Nanobody variants against a forkhead-associated protein

The target is a forkhead-associated protein from Gammaproteobacteria.

Target sequence: MAYLRHLFNGETVTLYELGEAIKIGRHADSDIRIEDLTVSATHCRLAAQAGGWWLEDMQSTNGTLMNGERVTRVQLAPNDVFSVGTHAFEFLPQLPTEFDKTLKIKKSWIPGIYYTE

Starting nanobody, numbered sequentially along the chain: QVQLQESGGGLVQPGGSLRLSCAASGFTLGYNNMYWVRQAPEKGLEWVSTIRGGSSYTYYADSVKGRFTVSRDNAKNTLYLQMNSLKPEDAAQYYCAKELLGFSGGIEFYRGQGTQVTVSS

A model of the two together, with the target as the first chain:
């Protein structure tokens, strides 16, 4: 199971579990929705293909950047970081061990922020 | 270290009002999706309200729409829940929560110790 670490201003915001395909953008239909004007409505997506994860820019205004350079479509390697506007995401091939040591509440399902039903 | 401390609970009559506060430290509250959840005795957690990180968009459970308002003060790193027209079924331990891990079927959270809301006639 792979993950994305959401980073903003050098701070981890949250982690996202990657299931099949993930859309990142400002639009409400995005799987990861960022309500920031530097992020396009449909900015980029990730999809699992042929045993790897592929990042694709969806003709975003500011581009999807890796190492400061715009990418169109690229296969992600472990710990790759890409930028979506002023936000960044780190590709994690597995859940970090530090994560399992933090205090957690019981899992609950929350409608209205992720379209899970 | 992420820390959340809820306050403002108490005893109120039906139809009354309370304002809950949640002081956050160890992270920037305004960057994060923040949640209010509640737990009544012998029940699971029930989602109450969400405010999205980076914006002012808010969401509410049907049972509290029009009566509760979530807000935050980024300068104080504090989340609020204004609860009006309280009903006996609103009685619960209330928690604020920081999103930890997003799943397609749900979300894991850090939460505080909670604050008790009791509604009695």
């Amino acid at each position: 199971m792979a993950y994305l670490r959401h980073l903003f201003n050098g701070e981890t915001v949250t982690l996202y579990e990657l299931g099949e395909a993930i859309k990142i953008g400002r639009h409400a239909d995005s799987d990861i929705r960022i309500e920031d004007l530097t992020v396009s409505a449909t900015h980029c997506r990730l999809a699992a293909q042929a045993g790897g994860w592929w990042l694709e820019d969806m003709q975003s205004t500011n581009g999807t950047l890796m190492n400061g350079e715009r990418v169109t479509r690229v296969q992600l390697a472990p710990n790759d970081v890409f930028s979506v506007g002023t936000h960044a995401f780190e590709f994690l091939p597995q859940l970090p061990t530090e994560f399992d040591k933090t205090l957690k509440i019981k899992k609950s399902w929350i409608p209205g922020i992720y379209y899970t039903e | 270290q992420v820390q959340l401390q809820e306050s403002g609970g108490g005893l109120v009559q039906p139809g009354g009002s309370l304002r809950l506060s949640c002081a956050a430290s160890g992270f920037t509250l305004g960057y994060n999706n923040m949640y209010w959840v509640r737990q009544a005795p012998e029940k699971g957690l029930e989602w109450v309200s969400t405010i999205r990180g980076g914006s002012s968009y808010t969401y509410y459970a049907d049972s509290v729409k029009g009566r509760f308002t979530v807000s935050r003060d980024n300068a104080k790193n504090t989340l609020y829940l204004q609860m009006n027209s309280l009903k006996p079924e609103d009685a619960a331990q209330y928690y604020c929560a920081k999103e930890l891990l997003g799943f397609s079927g749900g979300i894991e959270f850090y939460r505080g110790q909670g604050t008790q809301v009791t509604v009695s006639s």

All structures and outcomes described here come from computation, and none has been measured in an experiment.

Design 1 makes the edit Phe109Leu in the binder's CDR3. Phe109 lies against the target's Ile105 and Ile110 and forms a backbone hydrogen bond with Ile105. The predicted outcome is a large gain of affinity over the start, and this design becomes the current lead. Leu109 still touches Ile105, but its backbone now pairs with the target's Leu103, and the binder's Tyr35 and Ile107 also come to rest on Ile105. The smaller side chain probably lets this hydrophobic stretch of the target settle more closely against the nanobody.

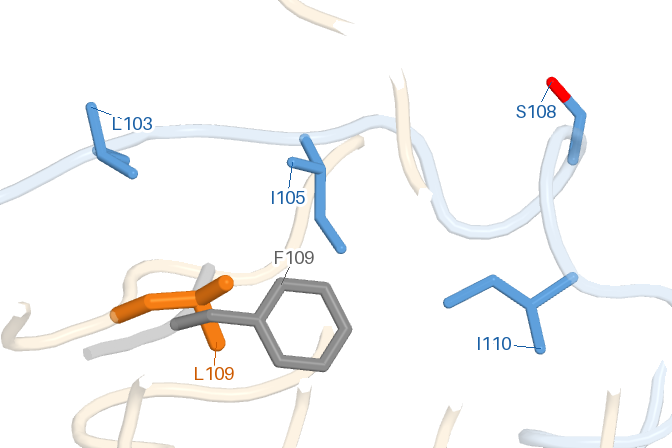
Phe109Leu, with the old side chain in gray, the new one in orange, and target residues Leu103, Ile105, Ser108 and Ile110 in blue. In every panel, a dashed line is a polar contact in that particular model; the discussion ignores those that don't recur across predictions.

Design 2 carries Leu101Ile + Tyr110His, both in CDR3. Leu101 touches the target's Tyr3, Leu15, Tyr16 and Glu17, while Tyr110 lies along its Phe99, Asp100 and Lys101, hydrogen bonding to the lysine. The variant is expected to surpass the current lead in binding, and both edits are carried forward. Ile101 keeps Tyr3 and Leu15 and trades its other contacts for Phe99, and His110 bonds to the backbone of Asp100. Isoleucine may fit this largely hydrophobic patch better, but neither edit can be credited alone.

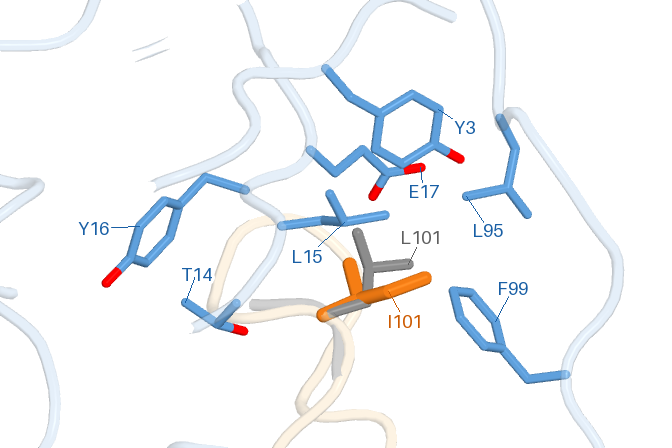
Leu101Ile among target residues Tyr3, Leu15, Tyr16, Glu17, Leu95 and Phe99.

Design 3 tests Phe103Gln in CDR3, where the ring contacts the target's Tyr16, Ile22, Ile32 and Tyr114. As far as modelled binding goes, the edit is neutral, and the current lead stands. Gln103 only grazes the target's Glu17 and Lys107. The contacts do not explain why so much hydrophobic packing can be lost without an evident cost.

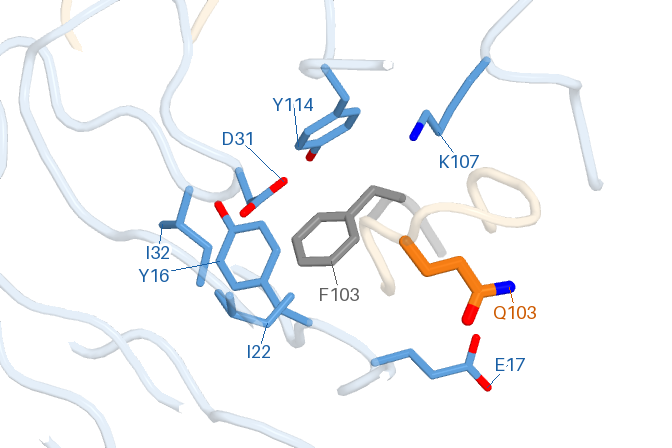
Phe103Gln with target residues Tyr16, Glu17, Ile22, Ile32, Lys107 and Tyr114.

Design 4 combines Tyr31Asn + Leu109Ile. Tyr31, in CDR1, rests on the target's Phe8, Asn9 and Glu11 and hydrogen bonds to Asn9, while Leu109 engages its Leu103 and Ile105. In silico, the pair should lower affinity sharply, and it is dropped. Asn31 keeps the hydrogen bond but lies against Phe8 alone. Ile109 keeps leucine's contacts and adds packing with Leu103. Among shifts elsewhere, the binder's Tyr35 leaves Ile105 and its Glu99 stops packing against the target's Tyr114. The cost could come from losing the aromatic ring, from branching close to the backbone at 109, or from both.

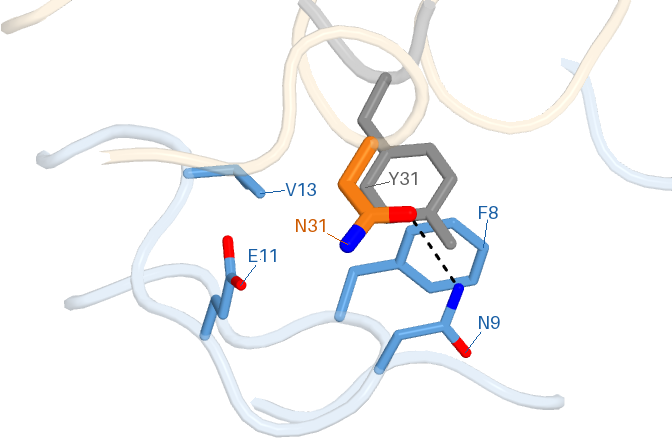
Tyr31Asn beside target residues Phe8, Asn9, Glu11 and Val13.

Design 5 makes Arg52Lys in CDR2, where the arginine hydrogen bonds to the backbone of the target's Gly112 and Ile113. The prediction is essentially no change in affinity, so Arg52 stays. Lys52 forms a salt bridge with the target's Glu35 but also sits near its positively charged Arg33. The new attraction may roughly offset that repulsion and the lost bonds.

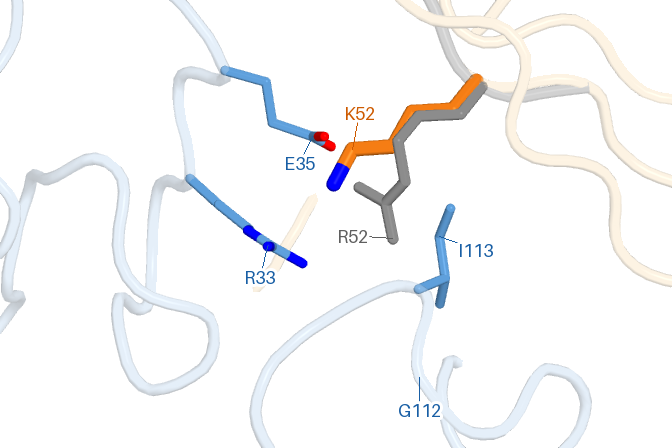
Arg52Lys with target residues Arg33, Glu35, Gly112 and Ile113.

Design 6 introduces Lys98Tyr in CDR3. Lys98 donates a hydrogen bond to the backbone of the target's Val13. Given this edit, the variant is expected to fall far short of the current lead in binding, and it is set aside. Tyr98 finds no lasting contact with the target. The binder's Glu99 also loses its packing with the target's Tyr114, and new hydrogen bonds from binder residues Tyr35 and Glu99 apparently do not compensate. A flexible lysine can probably reach a backbone carbonyl that the rigid ring cannot.

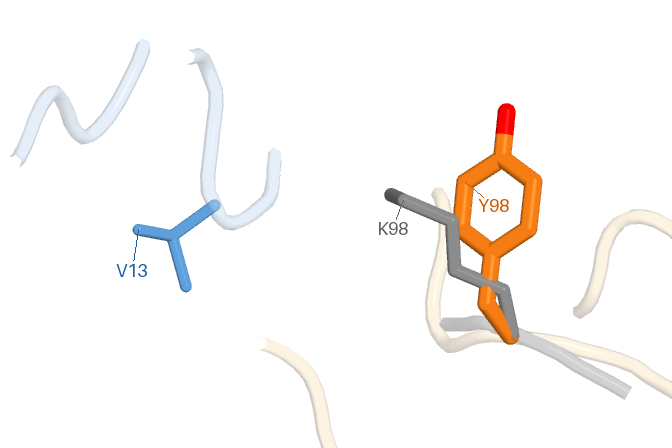
Lys98Tyr beside the target's Val13.

Design 7 makes Gly102Val in CDR3, where the glycine pairs backbone to backbone with the target's Leu15. For predicted binding the edit is beneficial, and it joins the current lead. Val102 keeps that bond, also pairs with the target's Glu17, and sets its side chain against the target's Tyr16 and Tyr114. The backbone of the binder's Ser104 gains a bond to Glu17 as well. Valine favors an extended backbone, so it probably steadies the pairing with this strand while covering aromatic surface that glycine cannot.

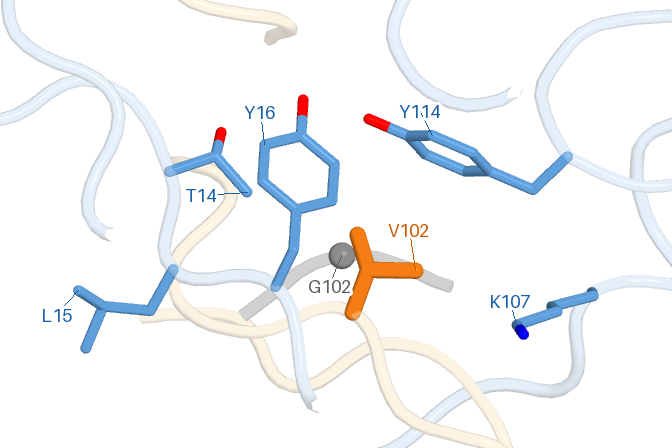
Gly102Val among target residues Thr14, Leu15, Tyr16, Lys107 and Tyr114.

Design 8 carries Tyr57Thr + Phe103Thr. Tyr57, in CDR2, leans on the target's Glu35. Phe103 now lies against the target's Glu17, with a backbone hydrogen bond to the target's Lys107. By computation, the pair should not appreciably alter affinity, and neither edit is kept. Thr57 replaces packing with a hydrogen bond to Glu35, and Thr103 reproduces the contacts of phenylalanine. This suggests that a small polar residue can serve beside these charged partners about as well as a ring.

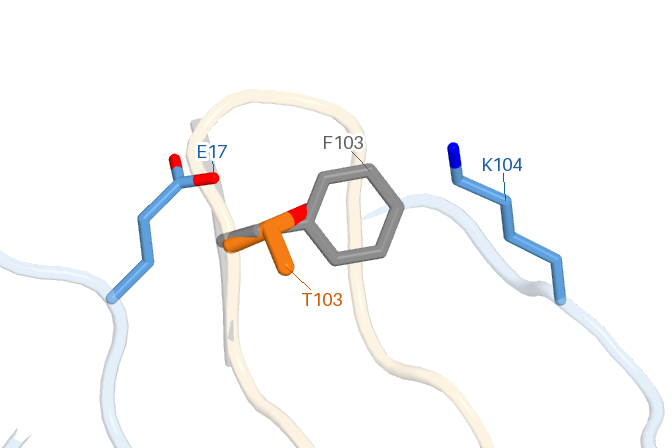
Phe103Thr with target residues Glu17 and Lys104.

Design 9 tests Thr28Tyr + Arg52Glu. Thr28, in CDR1, bonds to the target's Glu11 through both backbone and side chain, and Arg52 now sits close to the target's Arg33. Predicted affinity is about unchanged, so the current lead remains. Tyr28 keeps only the backbone bond, the binder's Tyr31 slips off Glu11, and Glu52 just brushes the target's Ile113. Relief of charge repulsion may balance the losses at Glu11, or both effects may be small.

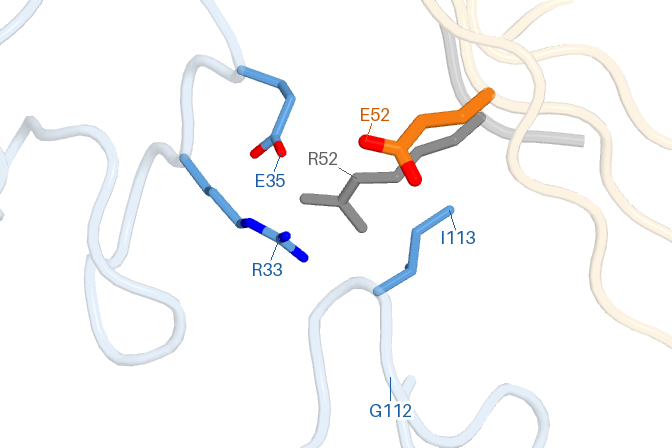
Arg52Glu with target residues Arg33, Glu35, Gly112 and Ile113.

Design 10 combines Val102Trp + His110Glu. Val102 pairs with the target's Leu15 and Glu17 and touches its Tyr16 and Tyr114, while His110 bonds to the backbone of its Asp100. The variant is expected to bind less well than the current lead and is not kept. Trp102 retains valine's contacts and also reaches the target's Thr14 and Lys107, whereas Glu110 loses the hydrogen bond and hardly meets the target. An acid near Asp100 may be unfavorable, or tryptophan may be too bulky, and this design cannot separate the two.

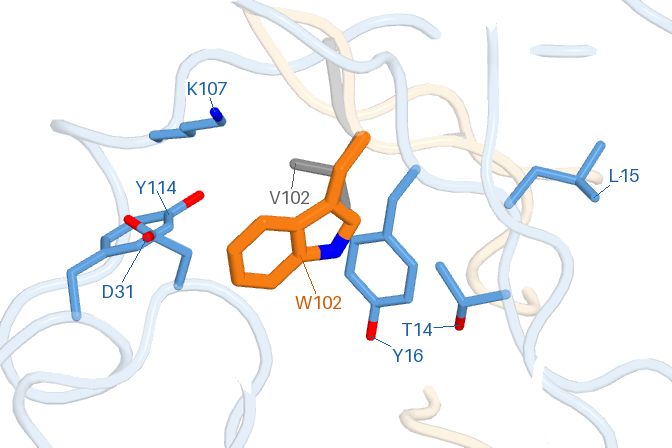
Val102Trp among target residues Thr14, Leu15, Tyr16, Lys107 and Tyr114.

Design 11 makes Ser104Ile in CDR3, where the serine's backbone bonds to the target's Glu17. In terms of computed binding the edit is neutral, and serine stays. Ile104 keeps that bond, adds a backbone bond to the target's Lys107, and lies against its Glu17 and Gly19. A glutamate and a glycine probably offer too little hydrophobic surface to reward an isoleucine.

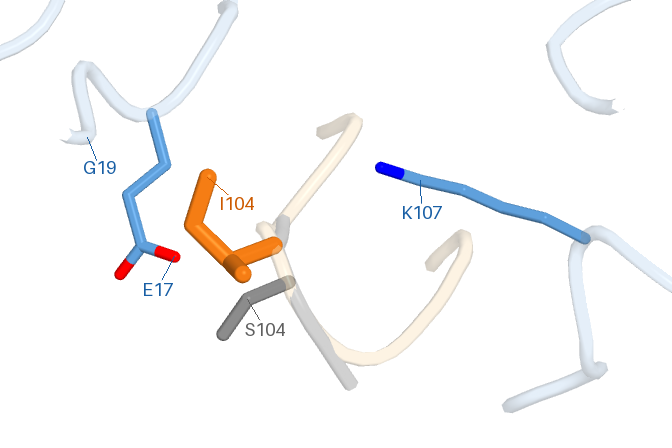
Ser104Ile beside target residues Glu17, Gly19 and Lys107.

Design 12 carries Phe103Leu + Gly106Ala in CDR3. Phe103 contacts the target's Glu17 and Lys107, and Gly106 skims its Ile105, Lys106 and Lys107. In silico, the edits should leave affinity about where it is, and they are not carried forward. Leu103 makes the same contacts as phenylalanine, and Ala106 meets the target's Lys104. A methyl group against a flexible lysine likely adds little.

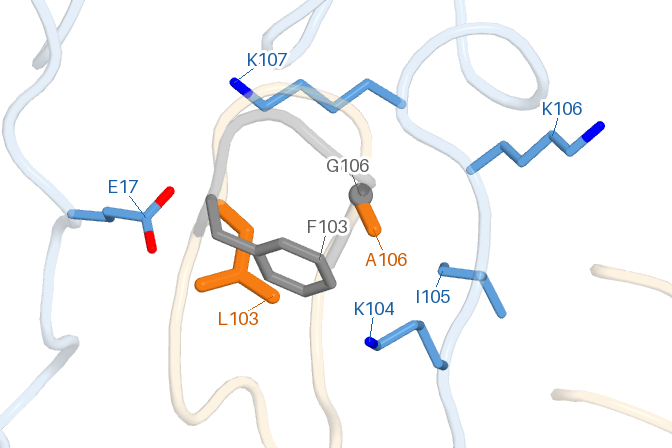
Phe103Leu + Gly106Ala with target residues Glu17 and Lys104 through Lys107.

Design 13 applies Lys98Tyr to the current lead, which now includes Val102. Lys98 still bonds to the backbone of the target's Val13. The predicted outcome is a loss of affinity, and lysine is retained. Tyr98 again has no stable partner, and this time no contacts change elsewhere, which strengthens the inference that the lysine's own hydrogen bond matters.

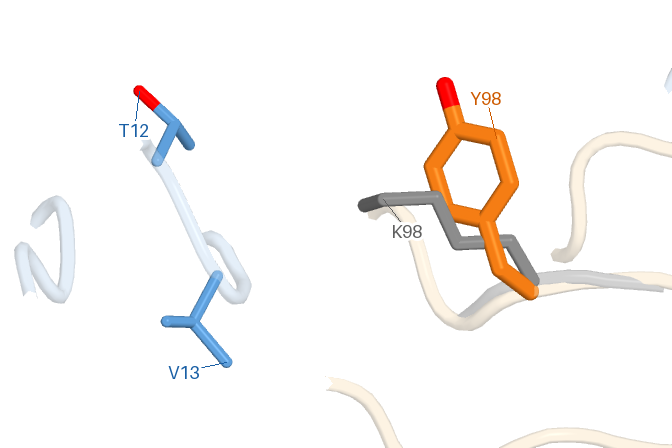
Lys98Tyr beside target residues Thr12 and Val13.

Design 14 likewise tests Arg52Lys with Val102 present, where the arginine lies near the target's Arg33. The variant is expected to roughly equal the current lead in binding and does not replace it. Lys52 lies against the target's Glu35 and forms a salt bridge with it, but remains close to Arg33. With both charges nearby, a cation probably gains little overall.

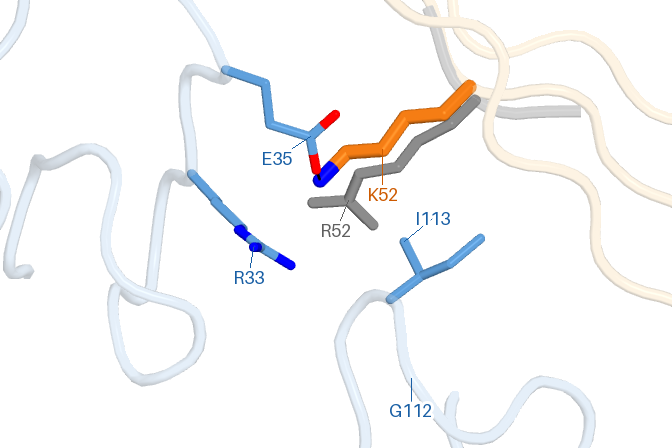
Arg52Lys among target residues Arg33, Glu35, Gly112 and Ile113.

Design 15 makes Phe27Tyr in CDR1, where the ring has only glancing contact with the target's Glu11. As far as predicted binding goes, the edit is neutral, and it is left out. Tyr27 is just as peripheral, so its hydroxyl seems to find no partner on the target. Elsewhere, the binder's His110 trades its bond to the target's Asp100 for packing with the adjacent Lys101.

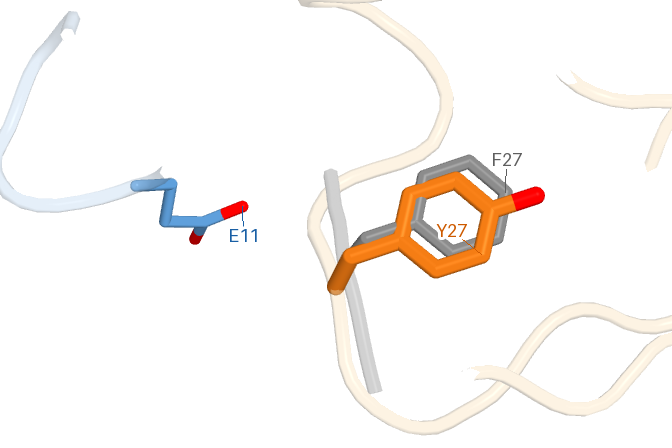
Phe27Tyr beside the target's Glu11.

Design 16 combines Gly54Leu + Ile101Met. Gly54, in CDR2, scarcely reaches the target's Glu35, and Ile101 sits among its Tyr3, Leu15, Leu95 and Phe99. In the model, the pair should make little difference to affinity, so the current lead stands. Leu54 reaches the target's Phe8, Met101 keeps only Tyr3 and Leu15, and the binder's Thr50 parts from the target's Ile113. Hydrophobic contact gained in one place may cancel what is lost in others.

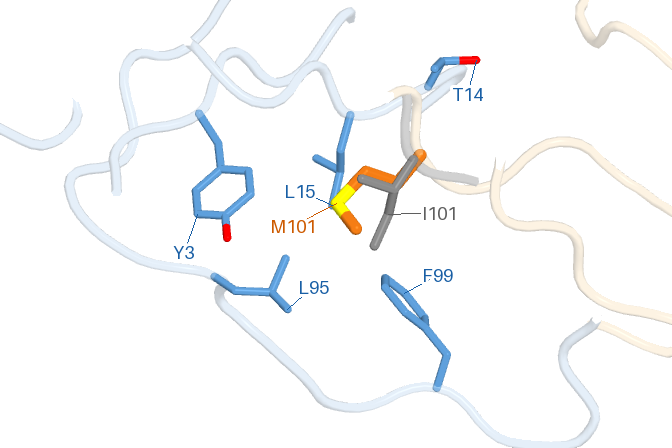
Ile101Met among target residues Tyr3, Thr14, Leu15, Leu95 and Phe99.

Design 17 tests Gly106Glu + Glu108Ile in CDR3. Gly106 lightly touches the target from Ile105 to Lys107, while Glu108 lies against its Thr102 and Lys104 and hydrogen bonds to the threonine. No real change in affinity is predicted, and neither edit is kept. Glu106 rests on Lys104, and Ile108 preserves the packing without the hydrogen bond. Moving the acid from one position beside this lysine to another may be an even exchange.

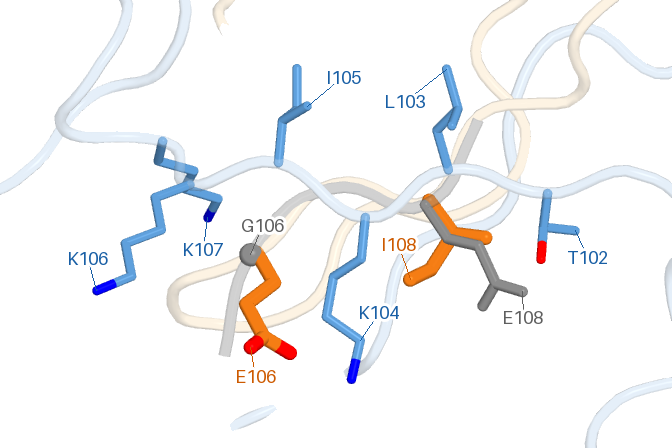
Gly106Glu + Glu108Ile along target residues Thr102 through Lys107.

The best of the series is design 7, which carries Leu101Ile + Gly102Val + Phe109Leu + Tyr110His. It is predicted to bind far better than the start, and its interface is modelled with confidence.

Its sequence: QVQLQESGGGLVQPGGSLRLSCAASGFTLGYNNMYWVRQAPEKGLEWVSTIRGGSSYTYYADSVKGRFTVSRDNAKNTLYLQMNSLKPEDAAQYYCAKELIVFSGGIELHRGQGTQVTVSS

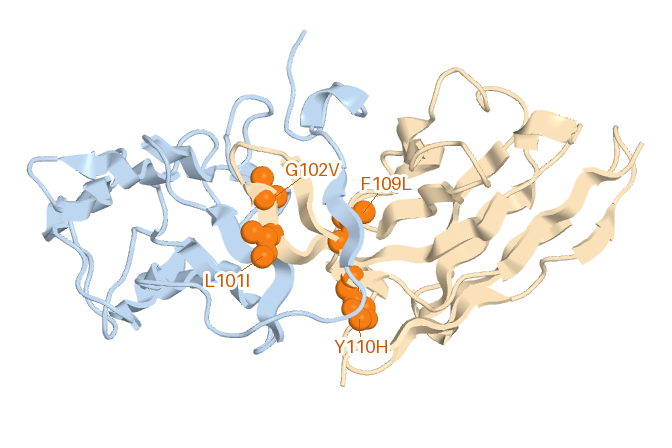
The whole final complex, with the target in pale blue, the binder in pale orange and the side chains that differ from the start as orange spheres.

The predictions favor a binder whose CDR3 pairs backbone to backbone with two stretches of the target, Leu15 to Glu17 and Lys101 to Ile105, and supports that pairing with medium-sized aliphatic side chains. The clearest preferences in the binder are leucine over phenylalanine at 109, against the target's Ile105, and valine over glycine at 102, against its Tyr16 and Tyr114. Isoleucine at 101 and histidine at 110 are favored as a pair, one for a hydrophobic patch and the other for a hydrogen bond to the target's backbone. The models also favor keeping the binder's Lys98 as a donor to the target's Val13, and probably its Tyr31 as a ring over the target's Phe8, Asn9 and Glu11. Framework residues Val37, Leu45 and Tyr95 cover the target's Leu103, though no design varies them.

The edits to avoid, on these predictions, are Lys98Tyr and the pairs Tyr31Asn + Leu109Ile and Val102Trp + His110Glu, whose members are not tested separately. Binder positions 27, 28, 52, 54, 57, 103, 104, 106 and 108 accept the substitutions tried, many of them in pairs, with little change in predicted affinity. Rearranging contacts around the target's charged Arg33, Glu35 and Lys104 appears to offer less than a close hydrophobic fit along its strands.